Target, a Uma2 family endonuclease from Eubacteriales (possibly a single domain): MICLPFPSIEHQRVLLNIAAEFRNYFRGKPCEVFISPLDLWLINKEKTLNFKVQRGLMLICDKAGLRESAYYGVPILIIEIISPSNQSHDRIRKYNTYMEFGVKEYWIVNPKLKTIEVYV

Starting nanobody: QVQLVESGGGSVQAGGSLRLSCAASGSNIFVLAFGWYRQAPGKQRELVAAIFADHIINYADFVKGRFTISRDNAKNTVYLQMNSLKPEDTAVYYCKATIILLTAGLKVYHYWGQGTQVTVSS

This is the structural model for those sequences.
């Protein structure tokens, strides 16, 4: 795992705003939101890949793969919150991998550009 | 200047169907979630259905498969298909949207429509 600097105040506020809405919506429901950092092991019939989700959140509805400090399975949604100094340099690779494993949606939130890109 | 505009309400006989629509308008918005709520006279406003993305849907227990919520993200519009309507479904139906303003801070706000009357006669 690469040791990254602490997120900016802007990053923390954006993460909290989004996570709070998910937390409120999913209270008492099967799906659960998890904020970064979280160790993710994507699994399909052919392979297993590890991701260290550092700057965002995941929505997990199939909780059977939850372990003490990692998730083994496929989140329904992965949200990455980026900054100018921590742009997603491999977003095409991540998108292709997430879709291959069955992640339904991948969101890239850019607070500086004020954009939300949605990949389905 | 976010506005929610409901349409599709009206009167129908028991067993009939109605389709409600609600469009979110405004510049630089991202709609995180939509919900439909209803309020009958003298009652508290209650959730009918809510949708986070196309695959993350919640229905109130009283819906029992009779209503279907869906959204069209290109139009920032949510729909409620209401089938097998009963007199107890009579209420004002309100659209709610949870919206991220694509401005500084990416702040999240909740907006309500003005409501559309649904009347189901026996």
């Amino acid at each position: 795992m690469i040791c990254l600097p602490f997120p900016s105040i802007e990053h923390q506020r954006v993460l909290l705003n989004i996570a709070a809405e998910f937390r409120n919506y999913f209270r008492g429901k099967p799906c659960e939101v998890f904020i970064s950092p979280l160790d993710l092991w994507l699994i399909n019939k052919e392979k297993t890949l590890n991701f260290k989700v550092q700057r965002g959140l995941m929505l997990i509805c199939d909780k059977a793969g939850l372990r003490e400090s990692a998730y083994y399975g496929v989140p329904i949604l992965i949200i990455e919150i980026i900054s100018p100094s921590n742009q997603s340099h491999d977003r095409i690779r991540k998108y292709n991998t997430y879709m291959e494993f069955g992640v339904k949606e991948y969101w890239i939130v850019n607070p500086k550009l004020k954009t939300i890109e949605v990949y389905v | 200047q976010v506005q929610l505009v409901e349409s599709g309400g009206g009167s129908v006989q028991a067993g009939g169907s109605l389709r409600l629509s609600c469009a979110a308008s405004g510049s630089n918005i991202f709609v995180l979630a939509f919900g439909w709520y209803r309020q009958a006279p003298g009652k508290q406003r209650e959730l009918v259905a809510a949708i986070f993305a196309d695959h993350i849907i919640n229905y109130a227990d009283f819906v029992k498969g009779r209503f279907t919520i869906s959204r069209d993200n290109a139009k920032n519009t949510v729909y409620l298909q209401m089938n097998s309507l009963k007199p107890e479904d009579t209420a004002v139906y309100y659209c709610k949207a949870t919206i991220i303003l694509l401005t500084a801070g990416l702040k999240v706000y909740h907006y309500w429509g003005q409501g559309t009357q649904v009347t189901v006669s026996s």

The nanobody sits across a helical face of the target (V14, N17, I18, E21, F22, Y25, F26) and neighbouring strands (I76, E105, W107, I116, V118). The site is largely hydrophobic, with charged residues such as E21, K29, E105 and K114 around it. Both chains are numbered sequentially, without an antibody numbering scheme, and all mutations are in the nanobody. Nothing here is measured experimentally: structures and effects on binding are computed predictions.

## Mutant 1

L106→V in CDR3 gives a large predicted loss. The leucine rests against target V14, P111 and K114, whereas the mutant has no reliable binding pose. Valine, one carbon shorter, may be too small to bridge these residues.

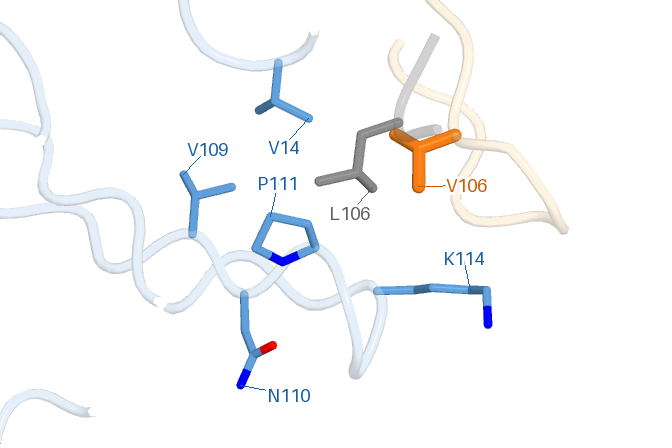
L106→V overlaid on the earlier pose near target V14, P111 and K114, with the old side chain gray, the new one orange and target residues blue. Dashes in these pictures mark polar contacts in a single prediction; the discussion ignores those that don't recur across predictions.

## Mutant 2

A53→G, L102→N and V108→T leave the modelled interface about as good as the start. In CDR2, position 53 remains marginal. In CDR3, N102 trades packing on target I116 for contact with K114, including a hydrogen bond to its backbone, while T108 keeps its packing and adds a hydrogen bond to target E21. The new bonds may merely offset the lost hydrophobic contact.

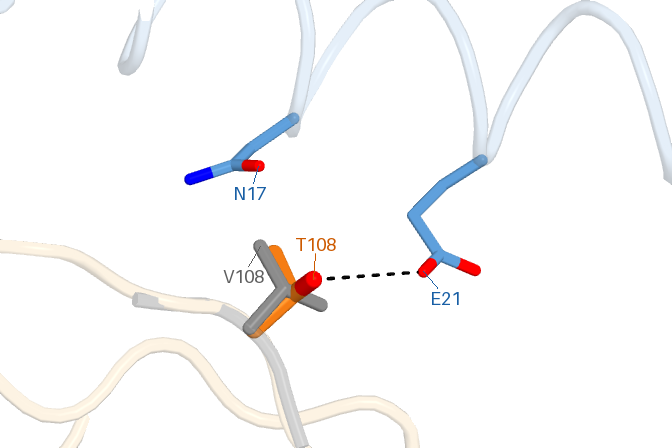
V108→T beside target N17 and E21.

## Mutant 3

With I100→Y in CDR3, the modelled interface deteriorates sharply. The isoleucine lies between target I18 and I116, and no dependable pose emerges with tyrosine. A bulky ring with a polar tip probably fits this aliphatic gap poorly.

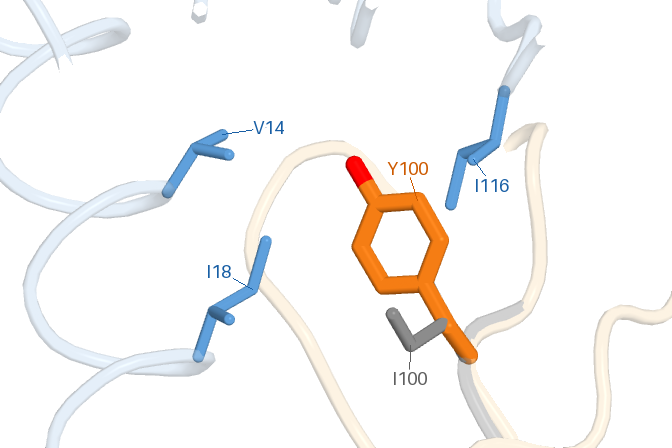
I100→Y overlaid on the earlier pose near target V14, I18 and I116.

## Mutant 4

A53→G, H55→S and L106→I together yield a predicted gain. In CDR2, H55 only grazes the target, but S55 forms hydrogen bonds with target E105, including a backbone bond. G53 makes little contact. I106 retains target V14 and P111, leaves K114 and gains a backbone hydrogen bond with N17. The serine's bonds are a plausible contributor, although no mutation is tested alone. All three are carried forward.

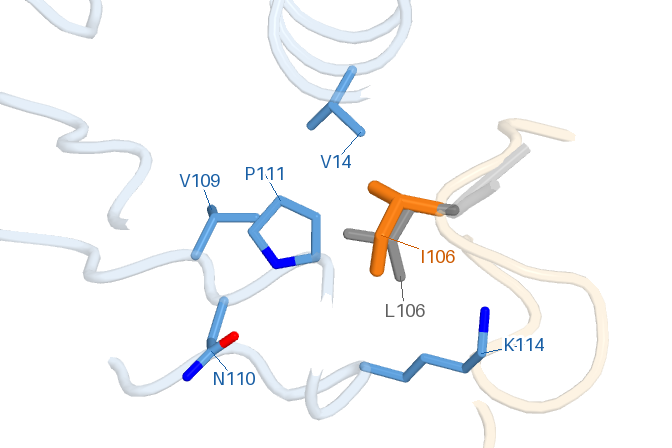
L106→I near target V14, P111 and K114.

## Mutant 5

The modelled interface improves with D54→Y in CDR2. The backbone hydrogen bond with target E105 persists, and packing extends from V120 to V118 as well. An aromatic ring likely covers these valines better than a carboxylate does, and it removes a negative charge near target E105. Y54 joins the best design so far.

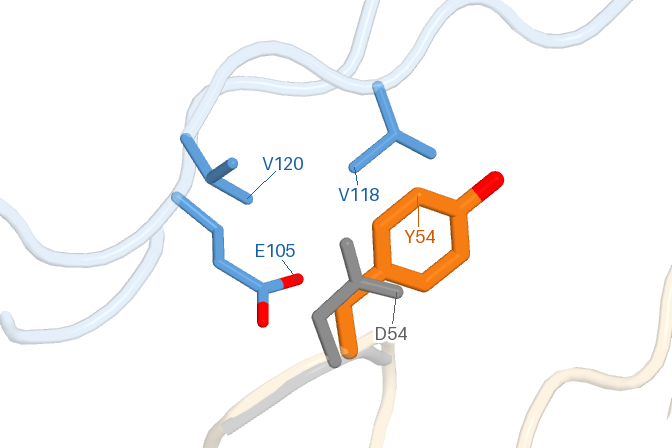
D54→Y beside target E105, V118 and V120.

## Mutant 6

A50→V, S55→E and G105→E produce no clear predicted change. V50 packs against target Y25, which the alanine only brushes. E55 keeps the backbone bond with target E105 but lacks the serine's second hydrogen bond, and the new CDR3 glutamate finds no stable partner. Small opposing effects may cancel, and the mutations are not kept.

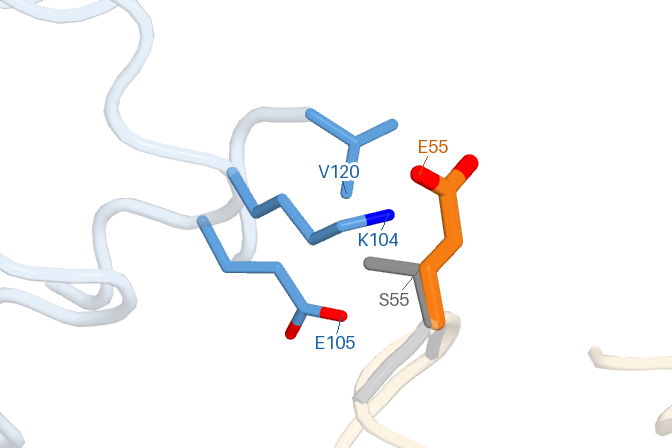
S55→E near target K104, E105 and V120.

## Mutant 7

F52→Y in CDR2 is predicted to be neutral. The phenylalanine touches target F22, Y25 and F26, and the tyrosine only Y25. The contacts do not explain why this costs so little. F52 is retained.

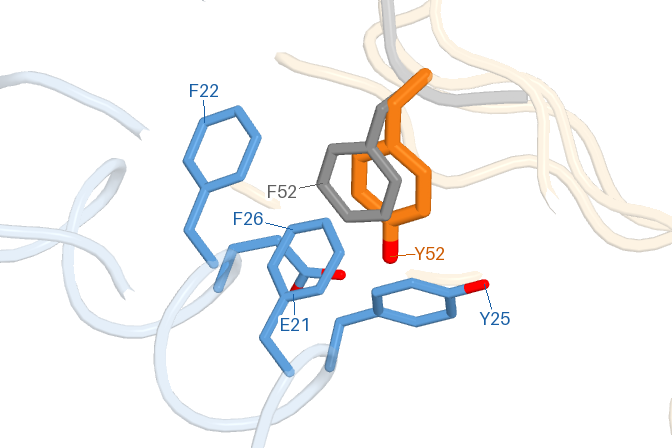
F52→Y beside target F22, Y25 and F26.

## Mutant 8

L102→H results in a predicted loss. The leucine packs against target K114 and I116. Histidine stays on K114 and hydrogen-bonds to its backbone, but leaves I116. Lost hydrophobic contact may be responsible, although N102 makes a similar trade in mutant 2, alongside other mutations, without a net cost.

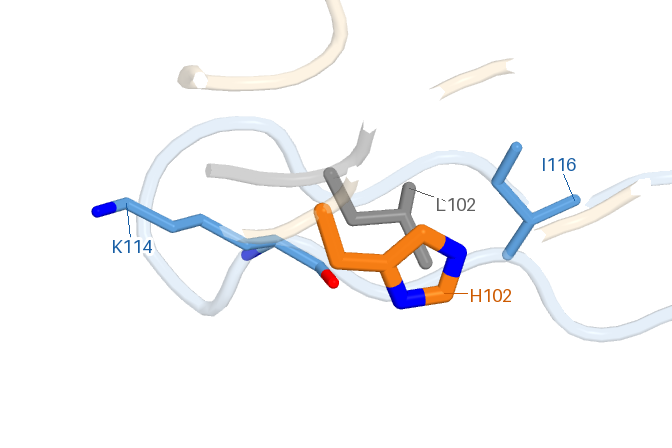
L102→H beside target K114 and I116.

## Mutant 9

After G53→P, the modelled interface is neither better nor worse. Glycine only skims target E105 and W107, while proline packs against I18, F22 and W107. The nanobody also adopts a different pose, so these contacts are not simple additions to the old interface. G53 stays.

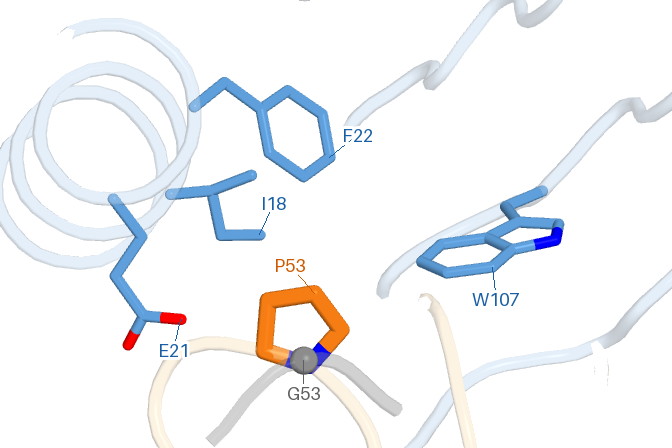
G53→P near target I18, F22 and W107, with the old binder overlaid on the new pose.

## Mutant 10

N58→D in CDR2 brings a predicted gain. Aspartate preserves the hydrogen bond with target Y25, packs against that residue and forms a salt bridge with K29. Nanobody L47 and H110 also gain packing on target Y25 and E21, respectively. Because the two side chains are nearly identical in size, charge pairing is the likely explanation. D58 is carried forward.

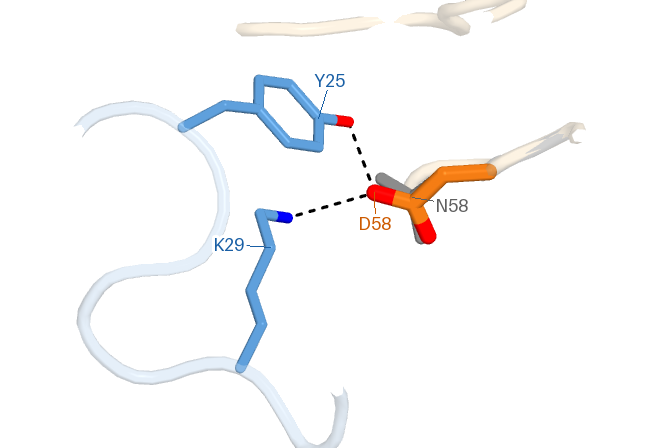
N58→D beside target Y25 and K29.

## Mutant 11

K107→N in CDR3 leaves predicted binding essentially unchanged. Both side chains make only glancing contact with target N17, suggesting that this position contributes little. The lysine remains.

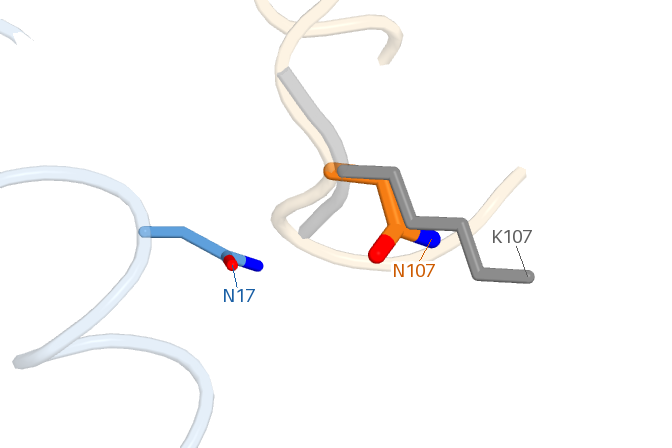
K107→N near target N17.

## Mutant 12

Combining F30→P, G53→D and T103→V causes a large predicted loss. No reliable pose remains. In the best design so far, F30 in CDR1 covers target W107, I116 and V118, while G53 and T103 hardly engage the target. Removing the ring is a plausible cause, as is placing an aspartate near target E105, but the effects cannot be separated.

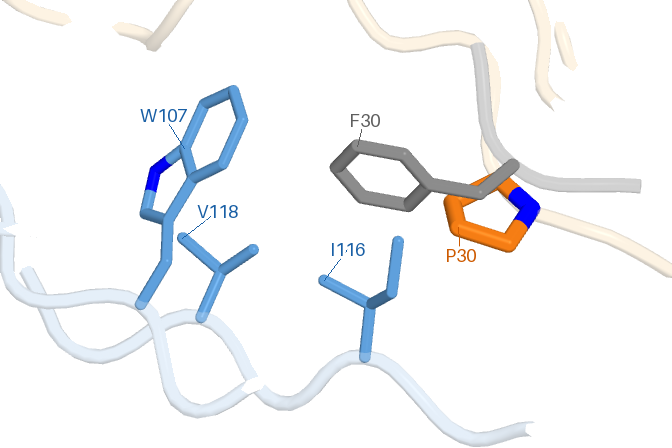
F30→P overlaid on the earlier pose near target W107, I116 and V118.

## Mutant 13

The modelled interface deteriorates markedly with F52→I, G53→V and T103→G. I52 keeps target Y25 but loses F22 and F26, V53 presses against F22, E105 and W107, and position 103 stays peripheral. Nanobody L47 and A50 lose Y25, and I56 loses target L77. Y52 sheds the same two contacts without a predicted cost in mutant 7, so a wider disturbance of CDR2 by two β-branched residues may matter more.

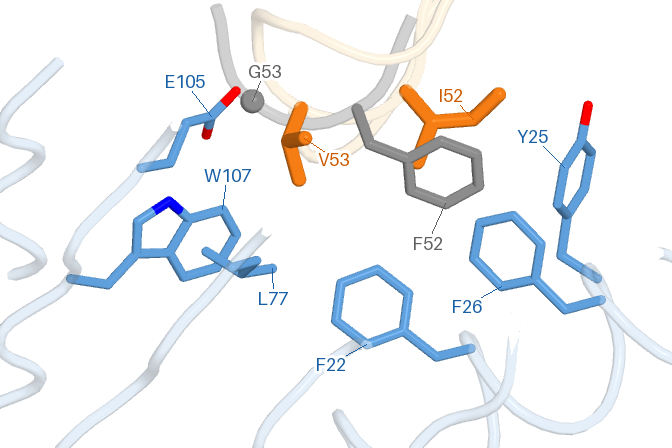
F52→I and G53→V near target F22, Y25, F26, E105 and W107.

## Mutant 14

For F30→H, A50→V and L102→Y, the result is a predicted loss. H30 keeps target I116 but no longer reaches W107 or V118, and nanobody I100 loses I116. V50 and Y102 touch the same residues as their predecessors. The smaller, more polar ring at position 30 is the leading suspect, though it is not tested alone.

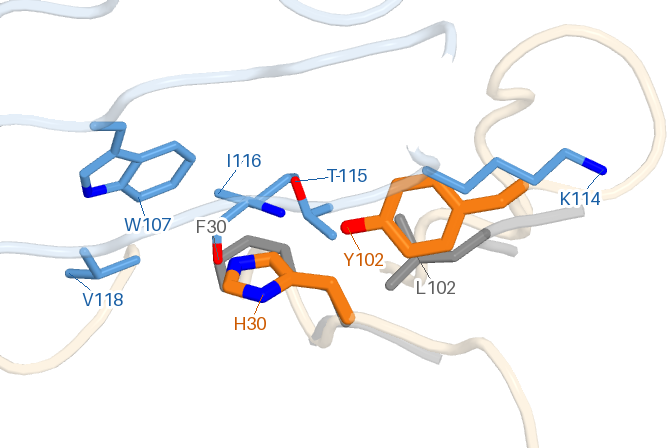
L102→Y and F30→H near target W107, K114, I116 and V118.

## Mutant 15

L32→F, S55→D and D58→Y lead to a large predicted loss. In CDR1, F32 adds target I18 and E21 to the leucine's contacts with F22 and W107. D55 exchanges one hydrogen bond with target E105 for a salt bridge with K104. Y58 still touches target K29 but forfeits the salt bridge and the Y25 hydrogen bond. Nanobody L47, I100 and H110 also lose packing. The missing D58 interactions and crowding by F32 may both contribute.

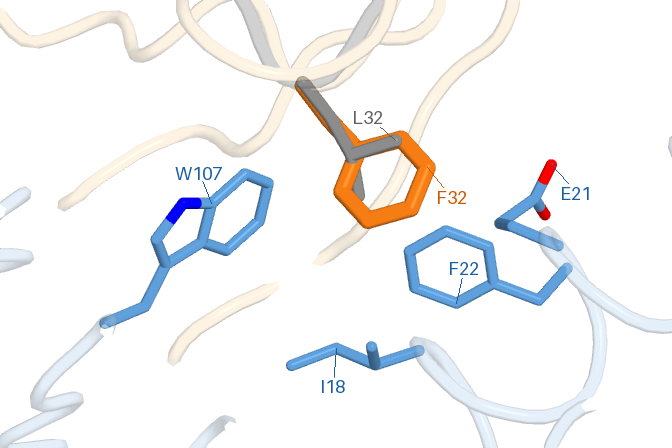
L32→F among target I18, E21, F22 and W107.

## Mutant 16

With F30→Y, L32→K and G53→S, the modelled interface deteriorates severely. The mutant has no trustworthy pose. F30 and L32 both pack against target W107 in the best design so far, and all three mutations bring polar groups close to it. Burying the lysine's charge is probably especially costly, although its share is unknown.

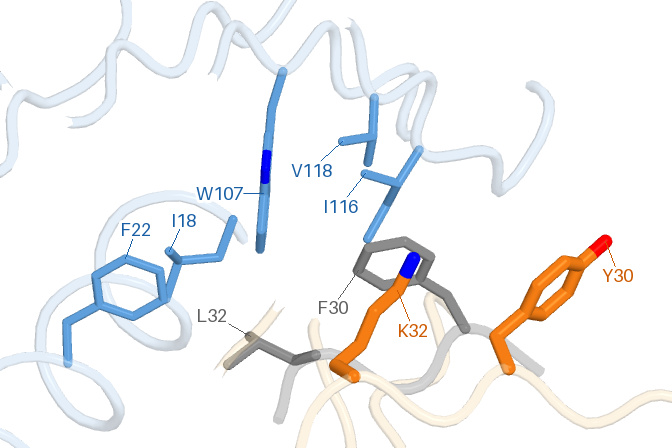
L32→K and F30→Y overlaid on the earlier pose near target F22, W107, I116 and V118.

## Mutant 17

F52→Y, Y54→R and G105→S give a predicted loss. Y52 loses target F26, and nanobody L47 loses Y25. R54 preserves the backbone bond with target E105 and the packing on V118 and V120, while S105 makes no lasting contact. Since F52→Y alone is neutral in mutant 7, arginine may be a poorer cover for the valines, but the contacts do not settle this.

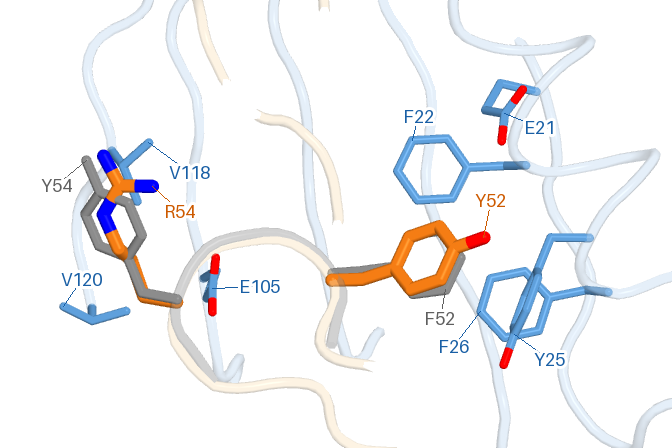
F52→Y and Y54→R near target F22, Y25, F26, E105, V118 and V120.

## Final design and requirements of the site

The best design overall is mutant 10, which carries A53→G, D54→Y, H55→S, N58→D and L106→I. It shows a large predicted gain over the start, and its interface is modelled with confidence.

Final sequence: QVQLVESGGGSVQAGGSLRLSCAASGSNIFVLAFGWYRQAPGKQRELVAAIFGYSIIDYADFVKGRFTISRDNAKNTVYLQMNSLKPEDTAVYYCKATIILLTAGIKVYHYWGQGTQVTVSS

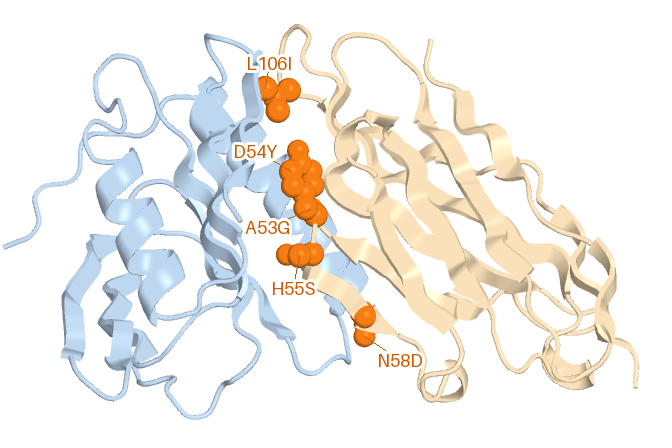
The final complex, with the target pale blue, the nanobody pale orange and side chains that differ from the start as orange spheres.

The predictions favor a closely fitted hydrophobic centre. Nanobody F30 and L32 cover the patch around target W107, an aromatic residue at 52 meets Y25, and I100 and L102 flank I116. Position 106 suits leucine or isoleucine against target V14 and P111, and position 54 suits tyrosine over V118 and V120.

At the rim, the predictions favor matched polar partners, most clearly D58 with target K29 and Y25. Nanobody S55 and H110 supply hydrogen bonds to target E105 and E21, respectively, although neither is tested alone.

The single mutations to avoid are tyrosine at 100, valine at 106 and histidine at 102. Replacing F30 or L32 also looks risky, on the evidence of combined mutations only. Additional contacts or hydrogen bonds do not by themselves ensure a predicted gain.